The target was chorismate mutase from Gammaproteobacteria.

Target sequence: MSDQDQLKALRVRIDGLDEKILELISERASCAQQVARAKLLSLPAGEKAVFYRPEREAWVLKHIMELNQGPLDNEEVARLF

Starting minibinder sequence: SDLEKETIRAQIFALRKFRRGLLEIVEPRQKRAKAGDRKAALVIAGLQALARKARAKIRRLERRLAAMQ

Predicted structure:
């Protein structure tokens, strides 16, 4: 296999990965919306929804940083979430 | 439906946030690339391409949302 063929195959793979990343971002947003709706529907009368949960946000960011294998550093990866 | 429209809005918001994060990673590395840091230059090329693809997807979703209204 020529070097040119290898470069073309890598570009195709990267394009596929990029498309999957964007699809997963959209799916994650849809799930988060469904969670928010479920919380609103389950609220006792007179209570307000709490959508910002620092403990959960911290857990998510910690988990993402533990999965991070570079080349982006942990702070940069956190910016994507 | 109203639910579908809100889902599309949530998707657009998430993609805009993701794209903004990509550009915030690129900006400081772009200065280093201009100063001759080849490692920085290689990293930002891929992130910039992904940011352009995110913008294209945002535009498609915005058009879909407009067509539903």
């Amino acid at each position: 296999m020529s070097d040119q063929d290898q470069l073309k195959a890598l570009r195709v793979r990267i394009d596929g990965l990029d498309e999957k990343i964007l699809e997963l971002i959209s799916e994650r947003a849809s799930c988060a919306q469904q969670v928010a709706r479920a919380k609103l529907l389950s609220l006792p009368a007179g209570e307000k929804a709490v959508f910002y949960r620092p403990e959960r946000e911290a857990w998510v960011l910690k988990h993402i940083m533990e999965l991070n294998q570079g080349p982006l550093d942990n702070e940069e990866v956190a910016r994507l979430f | 439906s109203d639910l579908e429209k809100e889902t599309i809005r949530a998707q657009i918001f998430a993609l805009r946030k993701f794209r903004r994060g990509l550009l915030e990673i690129v900006e400081p590395r772009q200065k280093r690339a201009k100063a001759g840091d080849r490692k920085a230059a290689l990293v930002i090329a891929g992130l910039q391409a992904l940011a352009r693809k995110a913008r294209a997807k945002i535009r498609r979703l915005e058009r879909r949302l407009a067509a539903m209204q």

All structures and binding effects here are model predictions, and experiments might show otherwise.

## Mutant K53E

K53E merited a look because it impaired predicted binding. In the binder's second helix, Lys53 had formed salt bridges with target Asp15 and Asp18. Glutamate still lay against Asp18 but placed a negative charge beside both aspartates, probably turning attraction into repulsion. The starting design remained the baseline.

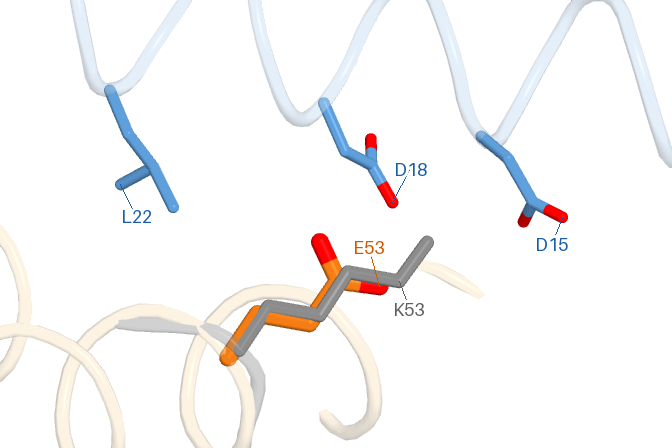
K53E near target Asp15, Asp18 and Leu22, with the old side chain gray, the new one orange and target residues blue. These views use one predicted model apiece and draw its polar contacts as dashes; a bond that most other predictions lack is treated as absent in the text.

## Mutant F18E

Against the target, the F18E form was predicted to perform far worse than the baseline. Phe18, in the binder's first helix, had nestled among target Ile21, Leu22, Ile25 and Leu80. The mutant could not be placed reliably and was dropped. Burying a carboxylate in that hydrophobic patch would probably be costly.

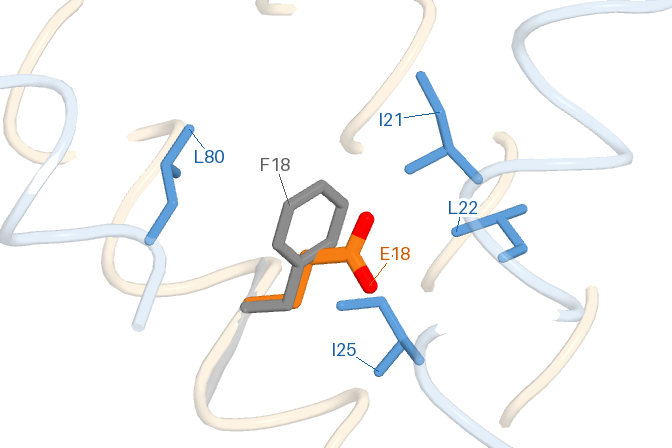
F18E laid onto the earlier design's pose, with target Ile21, Leu22, Ile25 and Leu80.

## Mutant K53L

When it came to K53L, predicted binding got worse. Leucine preserved the packing against target Asp18 but lost the salt bridges to Asp15 and Asp18. Since neutral and acidic replacements both fell short, the positive charge itself appeared to matter, and the binder kept Lys53.

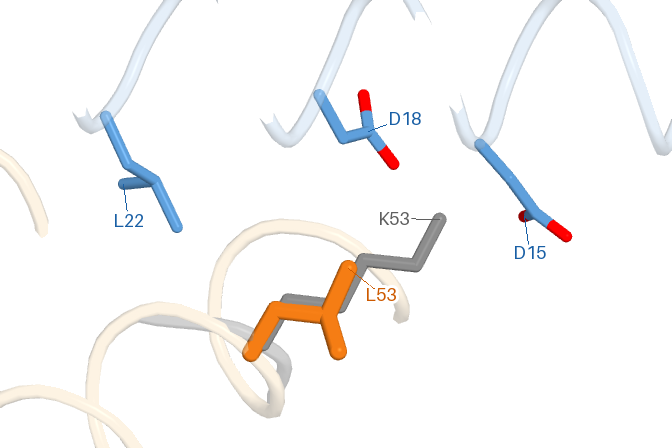
K53L beside target Asp15, Asp18 and Leu22.

## Mutant A54F

A54F was of interest because it weakened modelled binding. Ala54, in the binder's second helix, had only grazed target Leu22. There may have been too little room for a ring, but the mutant's placement was too uncertain for contacts to confirm this. Alanine was retained.

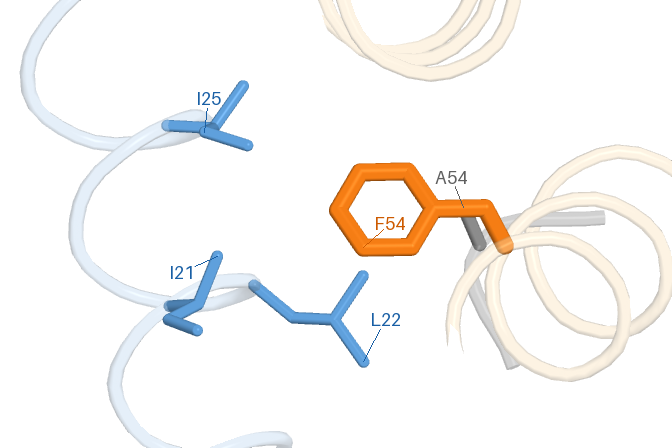
A54F with target Ile21, Leu22 and Ile25.

## Mutant G21W

The G21W form bound less well than the baseline in the prediction. Gly21, in the binder's first helix, had scarcely reached target Arg79 and Leu80. Tryptophan lay against both, as well as Leu72 and Glu76, and hydrogen-bonded to the Glu76 backbone.

Binder Lys17 also gained a hydrogen bond to the backbone of target Leu80, but binder Leu22 and Ile25 lost their packing on that residue. The large ring may have displaced contacts worth more than those it added, and it was not kept.

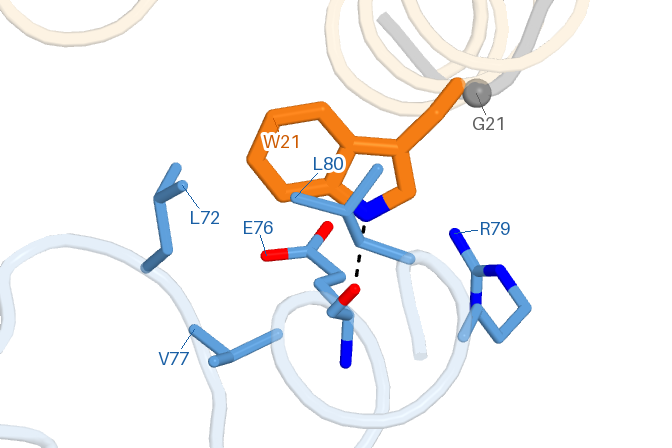
G21W with target Leu72, Glu76, Val77, Arg79 and Leu80.

## Mutant L22K

With L22K, predicted binding got much worse. Leu22 of the binder's first helix had rested against target Leu80, and the lysine mutant yielded no dependable binding arrangement. A charged side chain was probably a poor partner for this nonpolar surface, and leucine stayed.

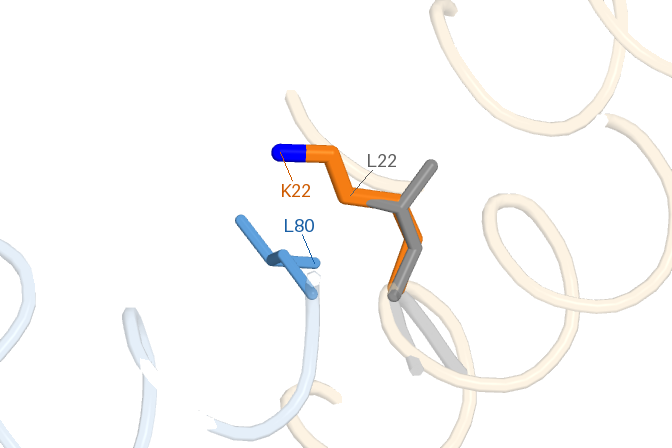
Binder mutation L22K beside target Leu80.

## Mutant Q11E

Q11E merited attention because it improved predicted binding. Gln11, in the binder's first helix, had packed against target Ser26 and hydrogen-bonded to Ser30. Glutamate kept the packing and bonded to Ser26 instead, while binder Lys57 gained a hydrogen bond to the backbone of target Leu22.

A carboxylate is a good acceptor for a serine hydroxyl, which may explain the gain, although the new Lys57 bond could also have contributed. The mutant became the baseline.

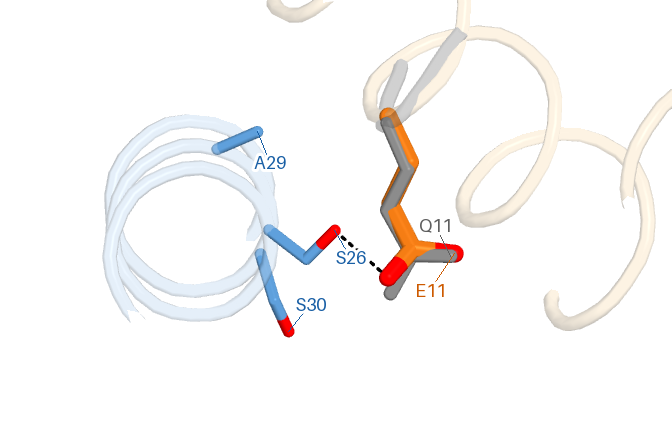
Q11E with target Ser26, Ala29 and Ser30.

## Mutant L15I

Against the target, the L15I form was computed to perform on a par with the baseline. Leu15, in the binder's first helix, had leaned on target Ile25, whereas isoleucine only brushed target Leu22, Ile25 and Ser26. The site seemed to tolerate looser hydrophobic packing, but the mutation was not carried forward.

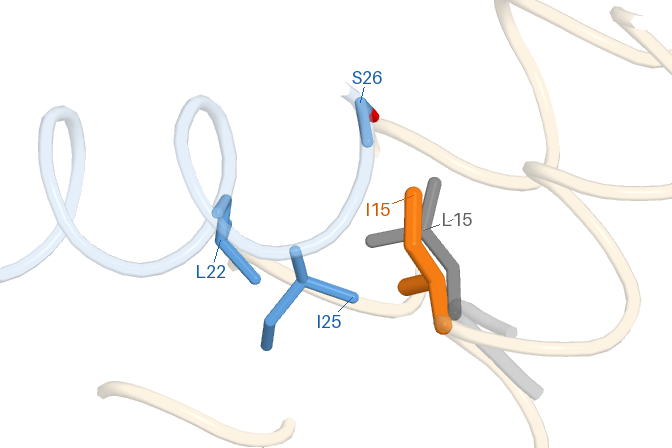
L15I near target Leu22, Ile25 and Ser26.

## Mutant G21P

As for G21P, modelled binding got far worse. Proline packed against target Arg79 and Leu80, which binder Gly21 had hardly met, so the contacts did not explain the loss. Proline lacks a backbone amide hydrogen and may have distorted the first helix among its interface residues. Glycine was retained.

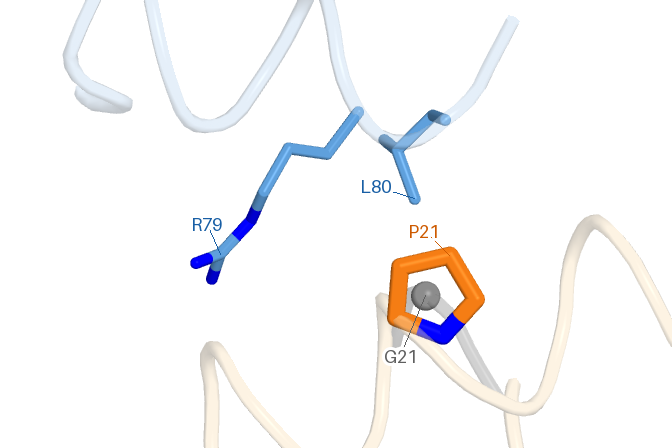
G21P beside target Arg79 and Leu80.

## Mutant A35P

A35P was of interest because it left predicted binding about the same. Neither alanine nor proline made a lasting target contact from this position in the binder's first helix. Distance from the interface probably made proline tolerable here. The baseline did not change.

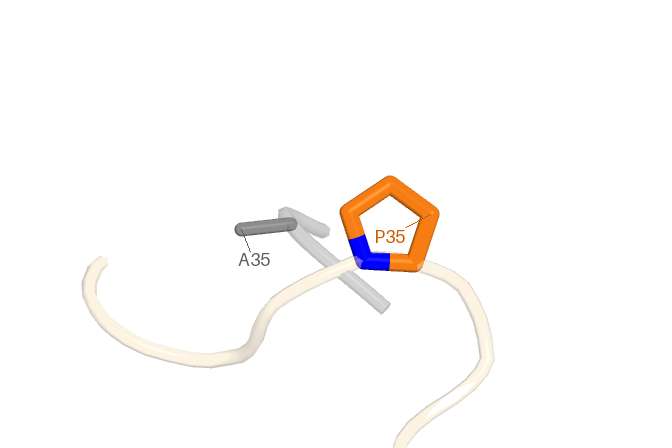
A35P, with no target residue close enough to be drawn.

## Mutant L50I

The L50I form was predicted to perform worse against the target than the baseline. Leu50, in the binder's second helix, had spanned target Asp18 and Leu22, but isoleucine packed only against Asp18. Branching closer to the backbone apparently cost the reach needed for the hydrophobic contact, and leucine was kept.

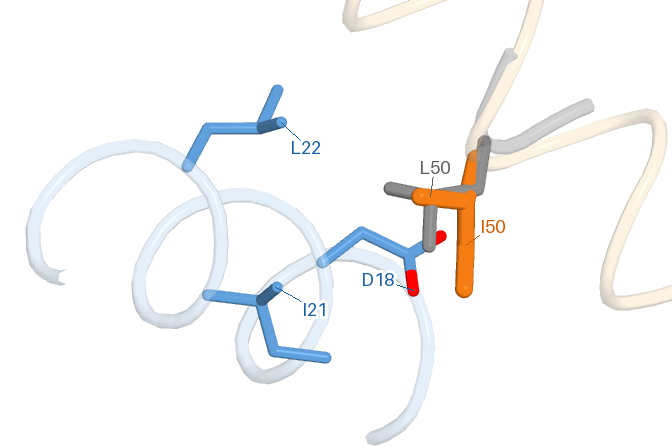
L50I with target Asp18, Ile21 and Leu22.

## Mutant R29W

When it came to R29W, computed binding weakened. Arg29, in the binder's first helix, had formed a salt bridge with target Glu76. Tryptophan offered that residue a hydrogen bond, but a neutral donor probably could not make up for the lost charge pair. Arginine stayed.

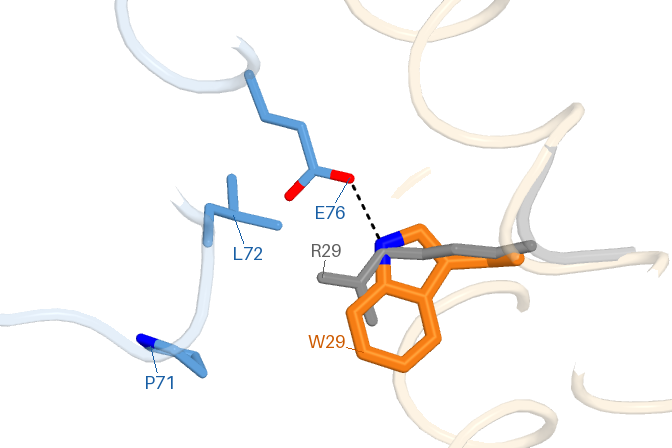
R29W near target Pro71, Leu72 and Glu76.

## Mutant L47P

L47P merited a look because it impaired modelled binding. Leu47, in the binder's second helix, had lightly touched target Leu72. Proline made no consistent target contact, although binder Leu50 gained packing against target Ile21. Losing the leucine's fit or straining the helix may have outweighed that gain, and the mutation was discarded.

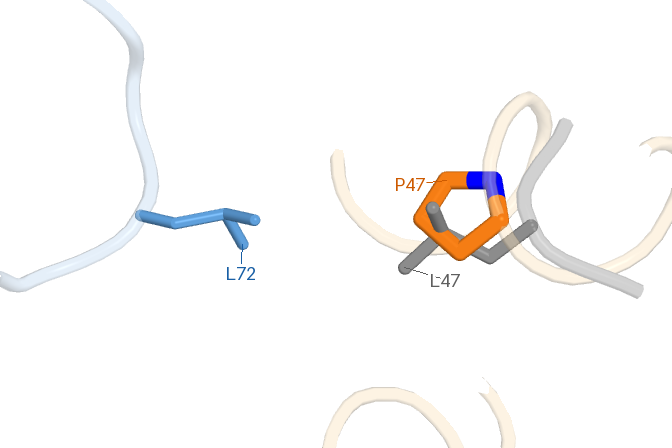
L47P beside target Leu72.

## Mutant F18K

Against the target, the F18K form fared far worse than the baseline in the prediction. Lysine kept contact with target Ile25 and Leu80 and hydrogen-bonded to the Leu80 backbone, but lost the ring's packing against target Ile21 and Leu22. Large losses with either charge suggested that this site needed hydrophobic bulk, and binder Phe18 was retained.

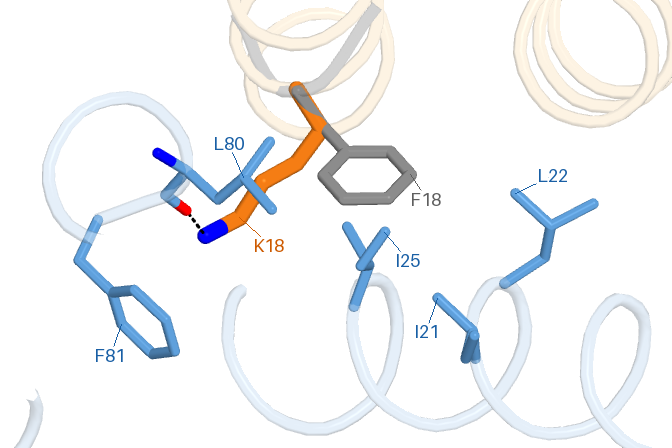
F18K with target Ile21, Leu22, Ile25, Leu80 and Phe81.

## Mutant V43P

With V43P, predicted binding got better. Val43, in the binder's second helix, had only skimmed target Leu72, whereas proline packed against it. The compact ring probably fitted this nonpolar spot more closely, and its place early in the helix may have spared it proline's usual backbone penalty. V43P joined Q11E in the baseline.

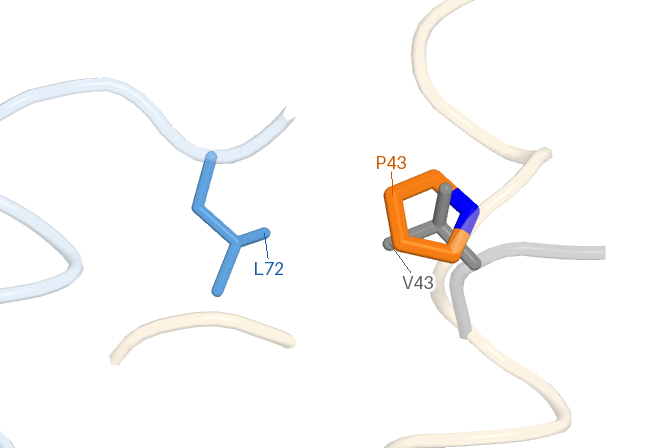
V43P beside target Leu72.

## Mutant E6K

E6K deserved attention because it hardly moved predicted binding. Glu6, in the binder's first helix, had made a salt bridge with target Arg37, plus packing and a backbone hydrogen bond with target Gln33. Lysine kept only the backbone bond, suggesting that the side-chain contacts added little here. The mutation was not adopted.

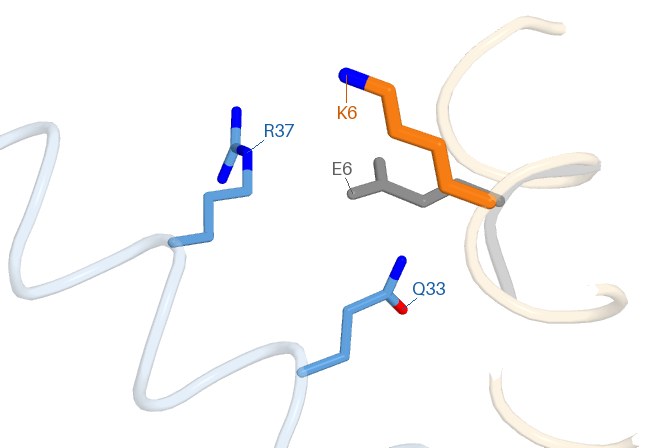
E6K with target Gln33 and Arg37.

## Mutant A14I

The A14I form was computed to bind less well than the baseline. Ala14, in the binder's first helix, had made only glancing contact with target Ile25 and Ala29, and isoleucine packed against both. The added contacts did not account for the loss, though the larger side chain may have crowded a close approach. Alanine stayed.

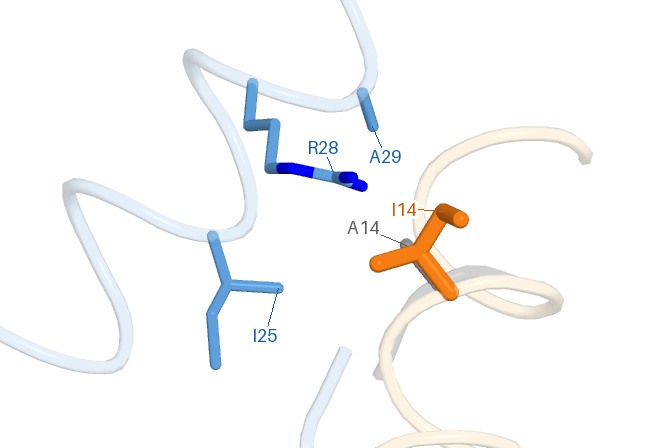
A14I near target Ile25, Arg28 and Ala29.

## Mutant L22F

As for L22F, predicted binding got worse. Like binder Leu22, phenylalanine rested on target Leu80, and binder Lys17 gained a hydrogen bond to the backbone of target Phe81. However, binder Phe18 lost its packing against target Ile21 and Leu22, and binder Glu6 lost its salt bridge to target Arg37. The ring may have nudged the binder out of position, and it was not kept.

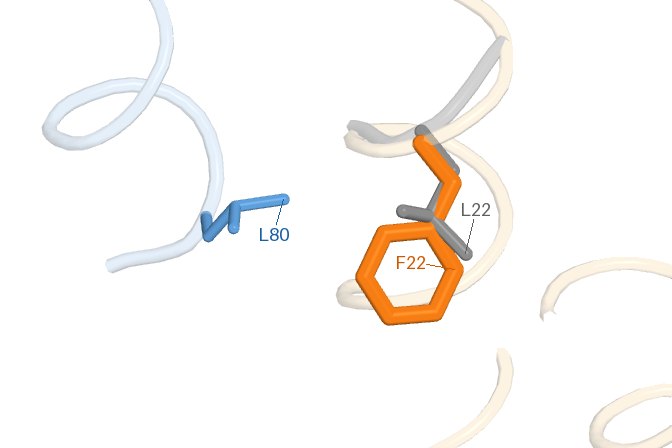
Binder mutation L22F beside target Leu80.

## Mutant L47F

L47F was of interest because it reduced modelled binding. In this baseline, binder Leu47 packed against target Leu72. Phenylalanine did so too, and binder Lys17 gained a hydrogen bond to the backbone of target Phe81, but binder Pro43 lost its packing on Leu72. The larger ring probably competed with proline for that surface, and leucine was retained.

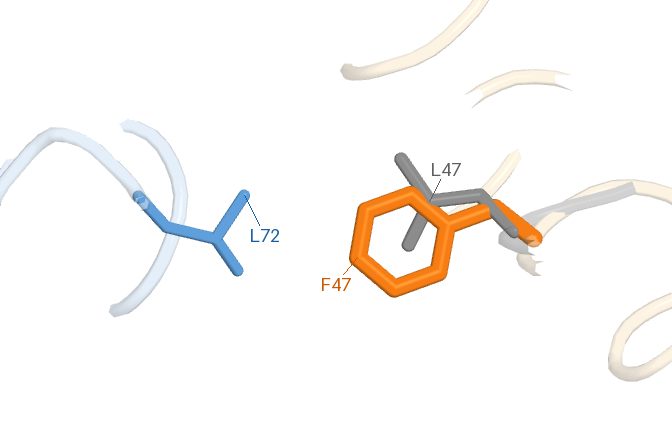
L47F beside target Leu72.

## Final design and target preferences

The best design was Q11E+V43P, which was predicted to bind far better than the starting design and had a confidently modelled interface.

Final sequence: SDLEKETIRAEIFALRKFRRGLLEIVEPRQKRAKAGDRKAALPIAGLQALARKARAKIRRLERRLAAMQ

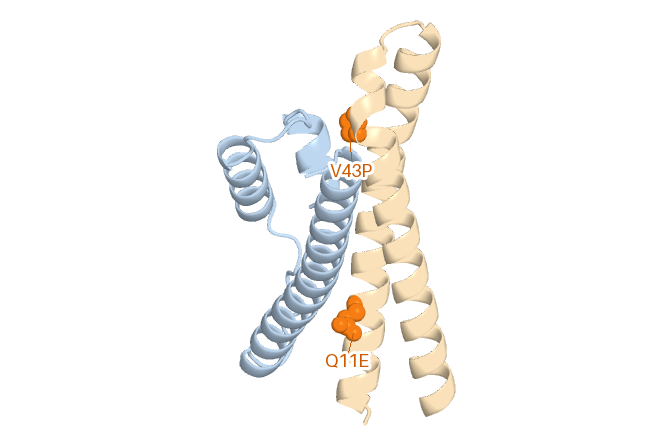
The whole final complex, with the target pale blue, the binder pale orange and the Q11E+V43P side chains as orange spheres.

The predictions favored a hydrophobic core built on binder Phe18, set among target Ile21, Leu22, Ile25 and Leu80. Around it, leucine was preferred at binder positions 22, 47 and 50, facing target Leu80, Leu72 and Leu22 respectively, and binder Pro43 added packing against target Leu72. Binder Ile25 also covered target Leu72 and Leu80, but was not varied.

Among polar contacts, they favored positive charges opposite the target's acidic residues, with binder Lys53 meeting Asp15 and Asp18 and binder Arg29 meeting Glu76. Glutamate was preferred at binder position 11, beside target Ser26. Binder Glu24 paired with target Arg79 but went untested, while binder positions 6, 15 and 35 each tolerated the one replacement tried.

The predictions disfavored charge at binder positions 18 and 22, loss of positive charge at 29 and 53, and extra bulk at 14, 21, 22, 47 and 54, even where it added contacts. Proline depended on location: it was favored at 43, tolerated at 35 and best avoided at 21 and 47.